Designing a minibinder against a DinB family protein

The target is a DinB family protein from Actinocatenispora comari: MIDTPYAASERDMLLAYLRRQRELVCWKVTGLDDEAARKTSTASGLTIHWLVWHLGGAEYWWLSCRLGGQSPEDGDPGLDPDTATLAELVNDYRNECRRSDEIIAAHQLDDVAADGPPQTLRWMLQHLIEETSRHLGHLDLLCEQADGRTGEAPE

The starting binder, 63 residues long: VDRWKYVVAQELLEQYARANGIERFQSPEQILAALRELSGKLPGFTEEDKEEIAELYLKHLQA

This is the structural model for those sequences.
């Protein structure tokens, strides 16, 4: 489990919180039975598979594409949340997080996106922390419905 | 719909809303109309892609 520091540089603090959220996502969903996961959804249609797929997309879009310059179409692994297994989606998410870390290591917090609106790496890290944490809350509830698992973090 | 298509459309819809003073899209029809106005920035997006994106995006706003 990643513990976040009480004091660190802005960069180290943002990275620690993002990595913590990523680890909690993987912890929450790993080993969940694929059929059990597909039986749960919100009334609006959010599913465990879609959420993991979406979080991989957010990492890919903000860091590989917007900051790193990857063409969105050329780097897409082509996974479909309606047909891929949860294990495949989790593996894809981990891969995107590794690519994100490579992009982050090559940039400064004030570096701006390669094109489009000039969001900075600082902004992207904060946005990803917020988005990942919000969707982790959705995963908490859906995973509890799927197989009864609870808890906010591993012990 | 392909993940990259959804991610691209999501950003363009946010920019569209800001540019047009839309605080929150109210219906899939409104979102679809926005995507059709954005078609020049969405190469390779089919009408089916746009329809699926409009439904998914609205559901996310409600979640």

Every structure and binding outcome described here is a computational prediction, not a measurement.

Round 1. We begin with W4E and V7Q in the binder's first helix, and the pair ranks lower than the starting design. W4 originally rests against target P72, E73 and D76, and V7 against target G57 and W61. The variant cannot be placed reliably, so we can only infer that the polar replacements give up useful hydrophobic packing. The starting design remains the incumbent, our best so far.

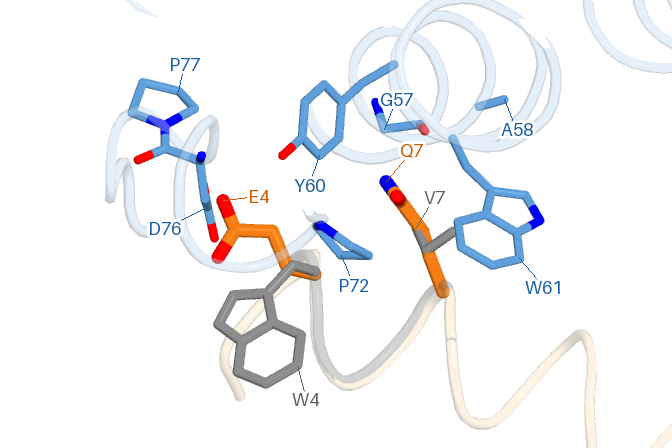
W4E and V7Q, overlaid on the earlier pose near target G57, W61, P72 and D76, with old side chains gray, new ones orange and target residues blue. Each close-up shows one of several predicted models, with close polar atoms joined by dashes; the discussion ignores those that don't recur across predictions.

Round 2. K59R, in the third helix, leaves the ranking essentially unchanged. Lysine lies against target S44, while arginine only grazes S44, G45 and L46. The charge is the same, and the larger head group apparently finds nothing more to hold. We keep lysine.

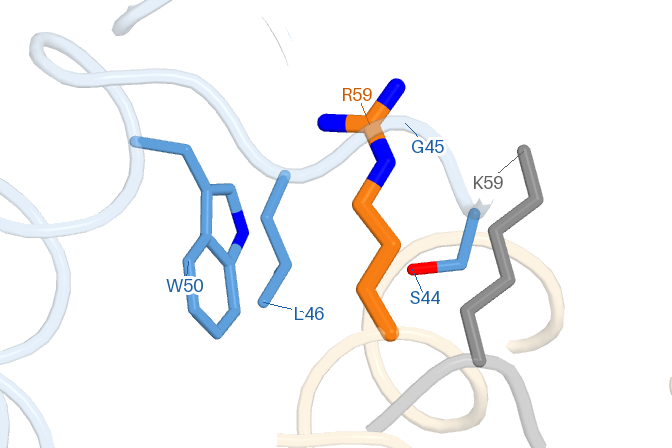
K59R beside target S44, G45 and L46.

Round 3. E11D, in the first helix, is predicted to strengthen binding greatly. Glutamate merely brushes target W61 and W62. Aspartate sits against W61, hydrogen-bonds to it and forms a salt bridge with target R66, while binder Y6 picks up target W53. Shortening the side chain by one carbon probably puts the same charge where these partners can use it. This becomes the incumbent.

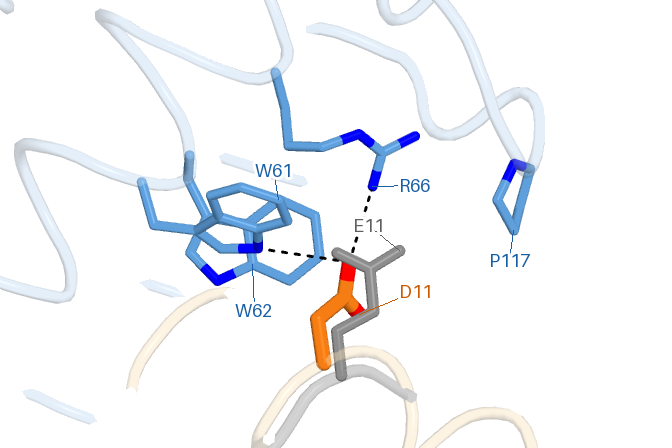
E11D with target W61, W62 and R66.

Round 4. With D2Q, in the binder's opening loop, predicted binding stays about the same. Glutamine removes a negative charge near target D76 but makes only glancing contact with that residue and target W53. The apparent repulsion seems to cost little, and D2 stays.

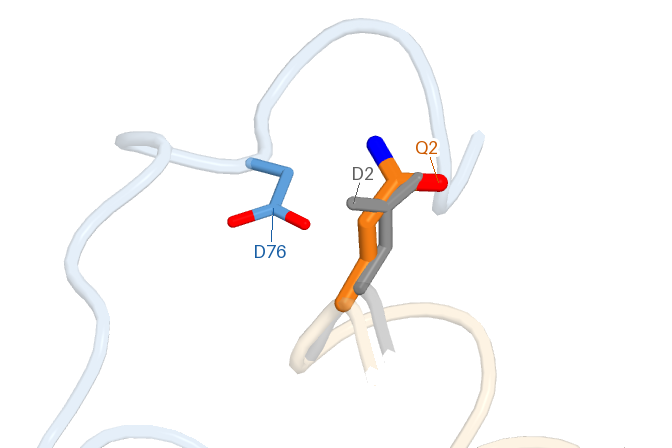
D2Q near target D76.

Round 5. Next is H60E in the third helix, and the modelled interface improves. Histidine lies against target W50 and H54 and hydrogen-bonds to H54. Glutamate preserves all this and adds a hydrogen bond to target H135. A carboxylate can accept bonds from both histidines, which may outweigh its closeness to the like charge of target E131. Elsewhere, binder Y6 shifts from target W53 to H54, and binder K59 gains a backbone hydrogen bond with target S44. We carry E60 forward.

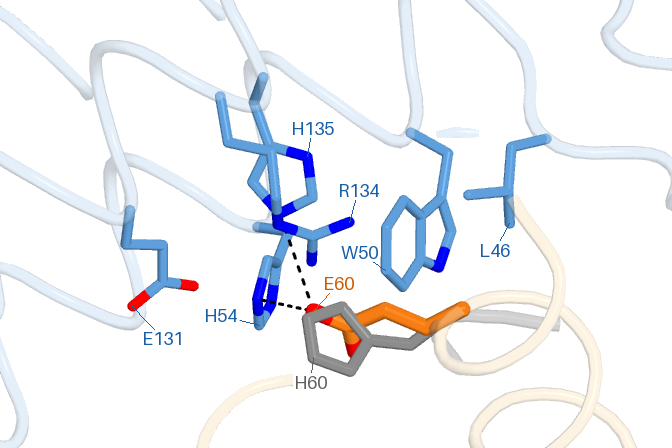
H60E among target W50, H54, E131 and H135.

Round 6. D2K ranks level with the incumbent. Reversing the charge near target D76 could create an attraction, but lysine only skims target W53 and D76 and forms no salt bridge. As in round 4, this loop position looks peripheral, so we retain aspartate.

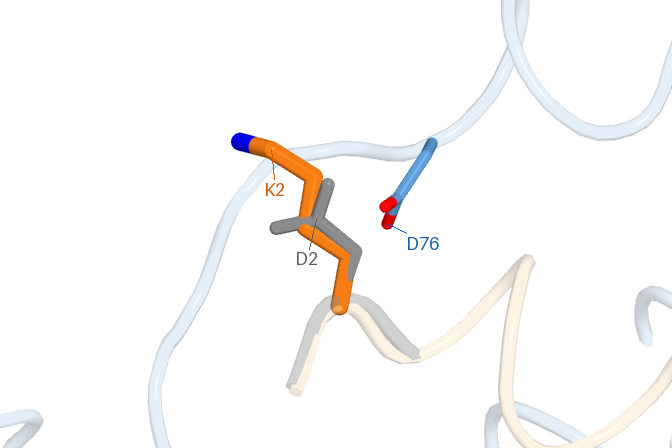
D2K near target D76.

Round 7. Together, L56A and E60I in the third helix make little difference to predicted binding. Binder position 56 scarcely reaches target W50 with either side chain. I60 still leans on target W50 and H54, but loses the hydrogen bonds to H54 and H135 along with the like charge near target E131. Those effects may offset each other. Neither replacement is kept.

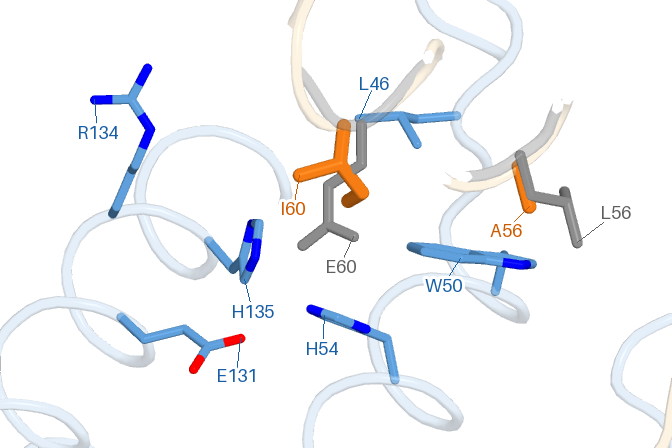
E60I and L56A with target W50, H54, E131 and H135.

Round 8. R3Q, V8A and Q15I in the first helix arrive with A63V at the tail, and the modelled interface deteriorates sharply. Q3 hydrogen-bonds to the backbone of target W53 but lacks arginine's salt bridges to target D92 and E96. A8 loses target P72, and I15 draws away from target P117, although V63 adds target T42 and H138. The lost salt bridges are a plausible cause, but this round cannot isolate them. The incumbent stands.

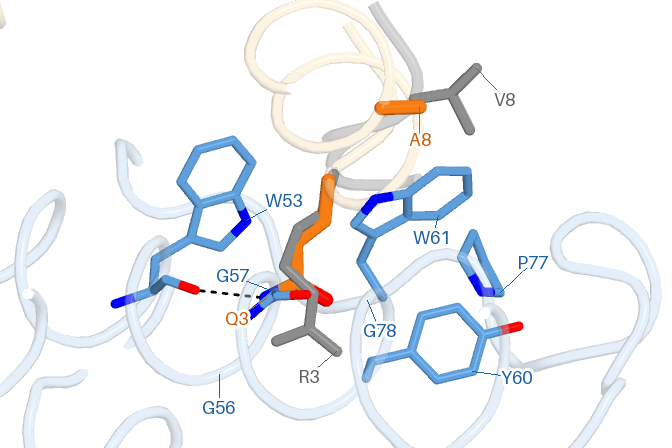
R3Q and V8A near target W53, G57, W61 and P77.

Round 9. R3K on its own is predicted to weaken binding greatly. Lysine keeps the salt bridges to target D92 and E96 and the contacts with target W53 and G57. It loses packing against target G56 and P77, though its backbone now bonds to that of P77, and binder W4 trades target D76 for Y60. These modest shifts do not fully explain so large a drop, but charge alone seems insufficient: arginine's flat guanidinium group may fit better beside the tryptophan. R3 stays.

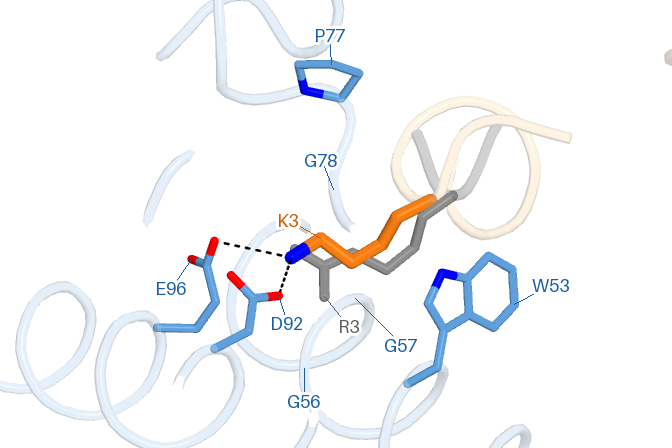
R3K with target W53, P77, D92 and E96.

Round 10. The combination of Y6E, Q10I, D11S and A63K ranks far lower and is set aside. It removes the ring that meets target W50 and H54, as well as the carboxylate that pairs with target R66. Either loss could matter, but without a dependable model of the complex we cannot divide the blame.

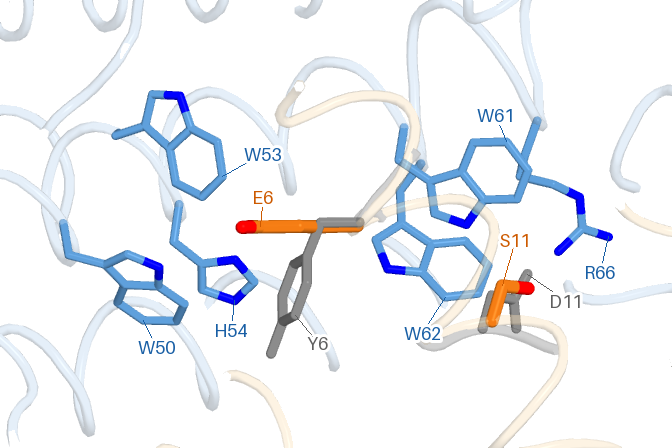
D11S and Y6E, overlaid on the earlier pose near target W50, H54, W61 and R66.

Round 11. D2N, R3E, Q10K and L56A are jointly predicted to impair binding severely. No trustworthy placement emerges. Binder positions 2, 10 and 56 have little contact in the incumbent, so suspicion falls on R3E, which would put a negative charge beside the target's acidic D92 and E96. We keep none of them.

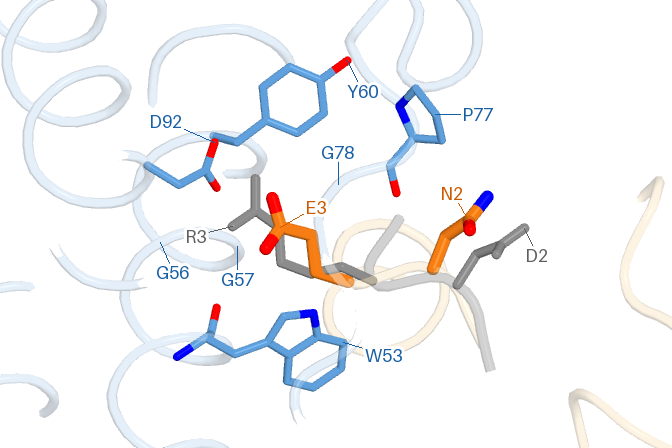
R3E and D2N with target W53, G57 and D92.

Round 12. With Y6W and V8K in the first helix, the design ranks higher. Tryptophan keeps tyrosine's contacts with target W50 and H54, extends to W53 and hydrogen-bonds to H54. K8 gives up target P72 but stays against target W61, plausibly through its long hydrocarbon stem. Binder L56 settles against W50, while binder E60 loses its packing with H54. The larger ring may help, though the two replacements are not tested separately. Both enter the incumbent.

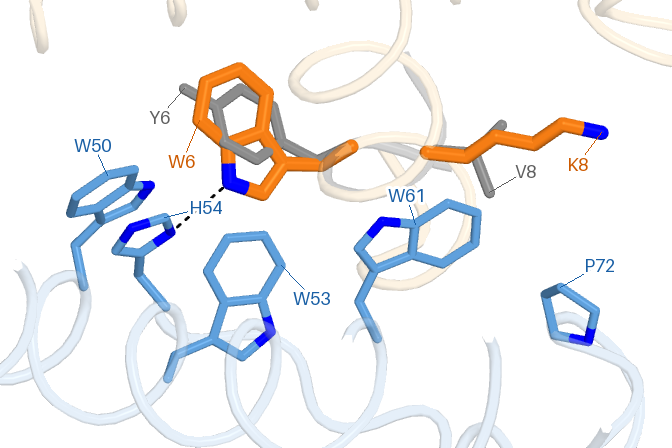
Y6W and V8K with target W50, W53, H54 and W61.

Round 13. V7E with A63Q is predicted to weaken binding. E7 retains valine's contacts with target G57 and W61 and adds a hydrogen bond to target H54. However, Q63 leaves target L46, binder W6 loses its packing with H54, and the backbone hydrogen bond between binder K59 and target S44 disappears. These losses may outweigh the new bond, and the pair is dropped.

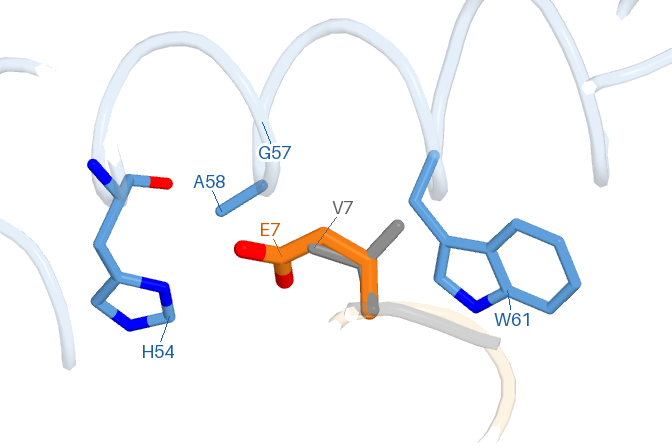
V7E beside target H54, G57 and W61.

Round 14. W6Y, V7E, E23R and K59G together are predicted to improve binding. Y6 gives up target W53 and the hydrogen bond to target H54, while E7 bonds to that histidine. G59 keeps the backbone bond with target S44 without needing a side chain, and loop position 23 has no lasting target contact before or after. Binder W4 gains a backbone bond with target D76, binder E60 regains packing with H54, and binder A63 reaches target H138. Since E7 makes the same contacts as in round 13, the accompanying replacements probably explain the different outcome. The whole set goes forward.

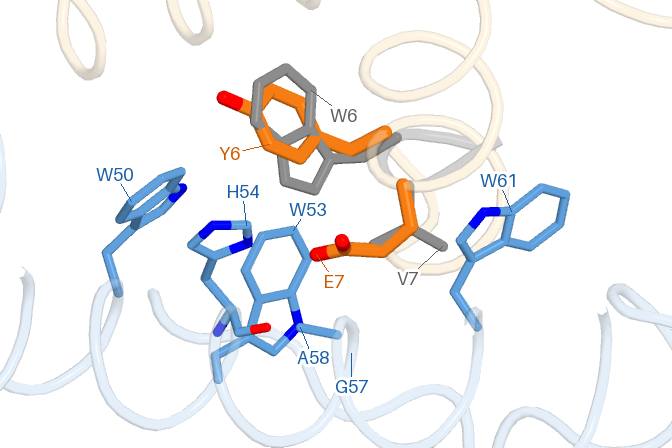
W6Y and V7E with target W50, W53, H54 and W61.

Round 15. After E7R, K8Y, Q10V and L61F, the modelled interface deteriorates markedly. R7 looks well accommodated, bonding to target H54 and forming a salt bridge with target E131, and Y8 stays against target W61. Binder positions 10 and 61 lose only faint contacts. But binder D11 loses its hydrogen bond to target W61 and its packing with W62, and binder G59 loses its bond with target S44. Bulkier side chains may be unsettling interactions elsewhere. We stay with the incumbent.

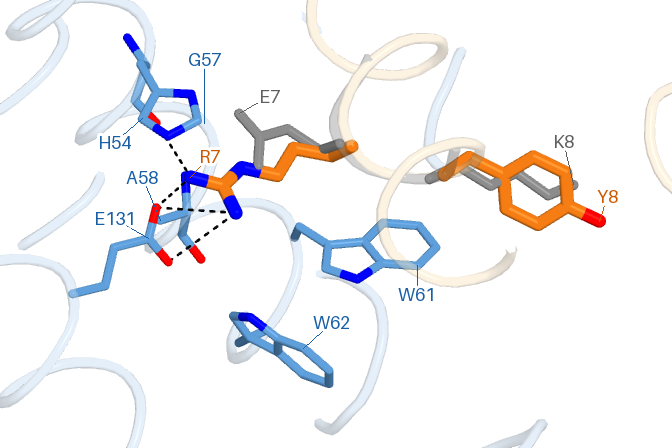
E7R and K8Y near target H54, W61, W62 and E131.

Round 16. R3S with G59A ranks far lower. Serine is short and uncharged, and retains neither arginine's hold on target W53 and G57 nor its salt bridges to target D76, D92 and E96. A59 loses the backbone bond with target S44, and the binder adopts a different pose. This fits an anchoring role for R3, though G59A may contribute. Both are discarded.

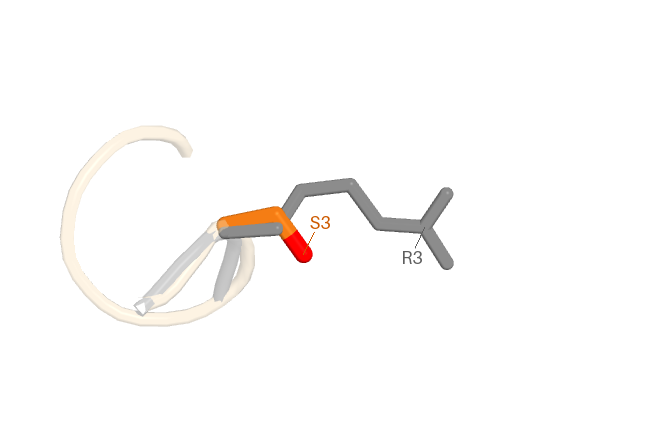
R3S, with the old binder overlaid on the new pose.

Round 17. Y6D and K8R are predicted to impair binding substantially, so the incumbent holds. The variant's position on the target is uncertain. K8R preserves a long, positive side chain, whereas Y6D removes the ring lying against target W50 and H54. As in round 10, an acid may be a poor substitute for that ring.

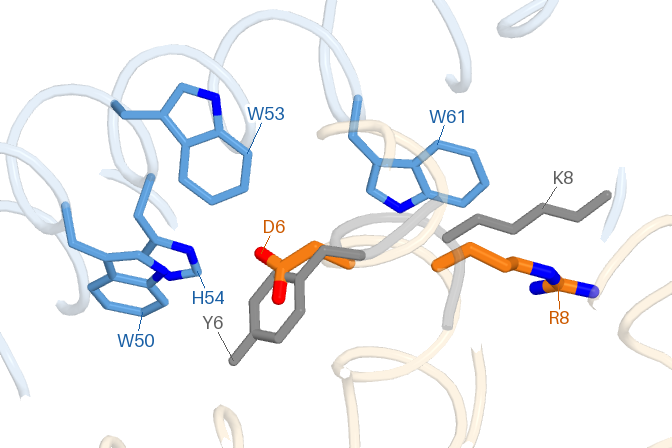
Y6D and K8R with target W50, H54 and W61.

Round 18. A variant carrying K8Y, L56A, E60I and A63V ranks much lower. Y8 still meets target W61, but I60 loses target H54 and H135, and V63 leaves target L46 and H138 for R134. Binder Y6 slides from target W50 and H54 to W53, and binder R3 loses its salt bridge to target D76. L56A and E60I are tolerated in round 7, so the other replacements or the changed background probably matter. Nothing is carried forward.

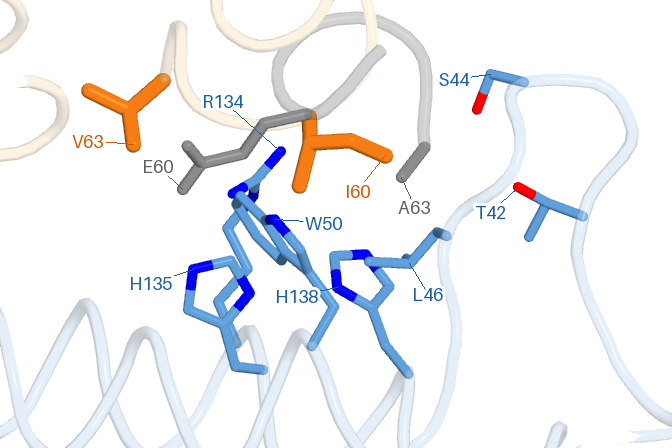
E60I and A63V near target L46, W50, R134, H135 and H138.

Round 19. K8P and Q15M, both in the first helix, are predicted to weaken binding sharply. The binder sits differently: P8 loses target W61, and binder position 15 moves from target P117 to P72 and D76. Proline lacks the backbone hydrogen that a helix uses for bonding, so distortion of this helix is a likely explanation. The incumbent is unchanged.

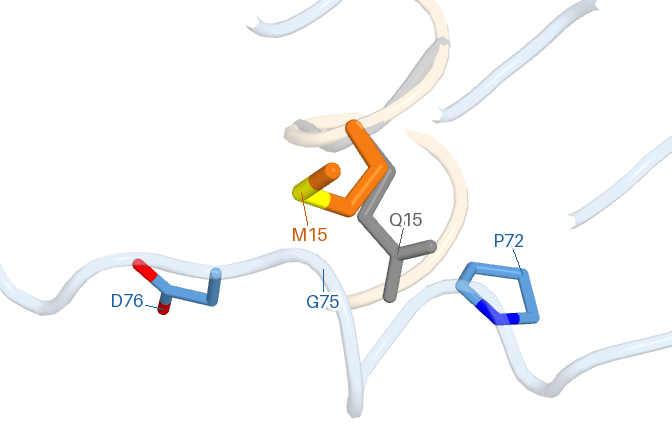
Q15M near target P72, G75 and D76, with the old binder overlaid on the new pose.

The best design overall comes from round 14. It carries V7E, V8K, E11D, E23R, K59G and H60E, ranks far higher than the start and has a confidently modelled interface.

Its sequence is: VDRWKYEKAQDLLEQYARANGIRRFQSPEQILAALRELSGKLPGFTEEDKEEIAELYLGELQA

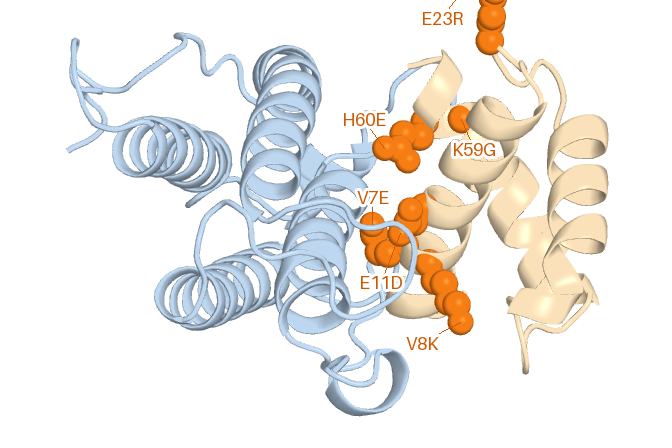
The final complex, with the target pale blue, the binder pale orange and side chains that differ from the start as orange spheres.

So what does this target want? The predictions favor an interface carried mainly by the binder's first helix. The clearest preferences are arginine at position 3, beside target W53 and the acidic D76, D92 and E96, and aspartate at 11, meeting target W61 and R66. With less direct evidence, they favor tryptophan at 4 against target P72, an aromatic ring at 6 against target W50 and H54, and side chains that lie along target W61: valine or glutamate at 7, and valine or lysine at 8.

At the binder's other end, they favor glutamate at 60, bonding to target H54 and H135, and alanine at 63 beside target L46, while position 59 can engage target S44 through its backbone alone. They disfavor replacing R3, even with lysine. Acids at 4 or 6, tyrosine or proline at 8, and larger residues at 63 also look best avoided, although each appears only alongside other replacements.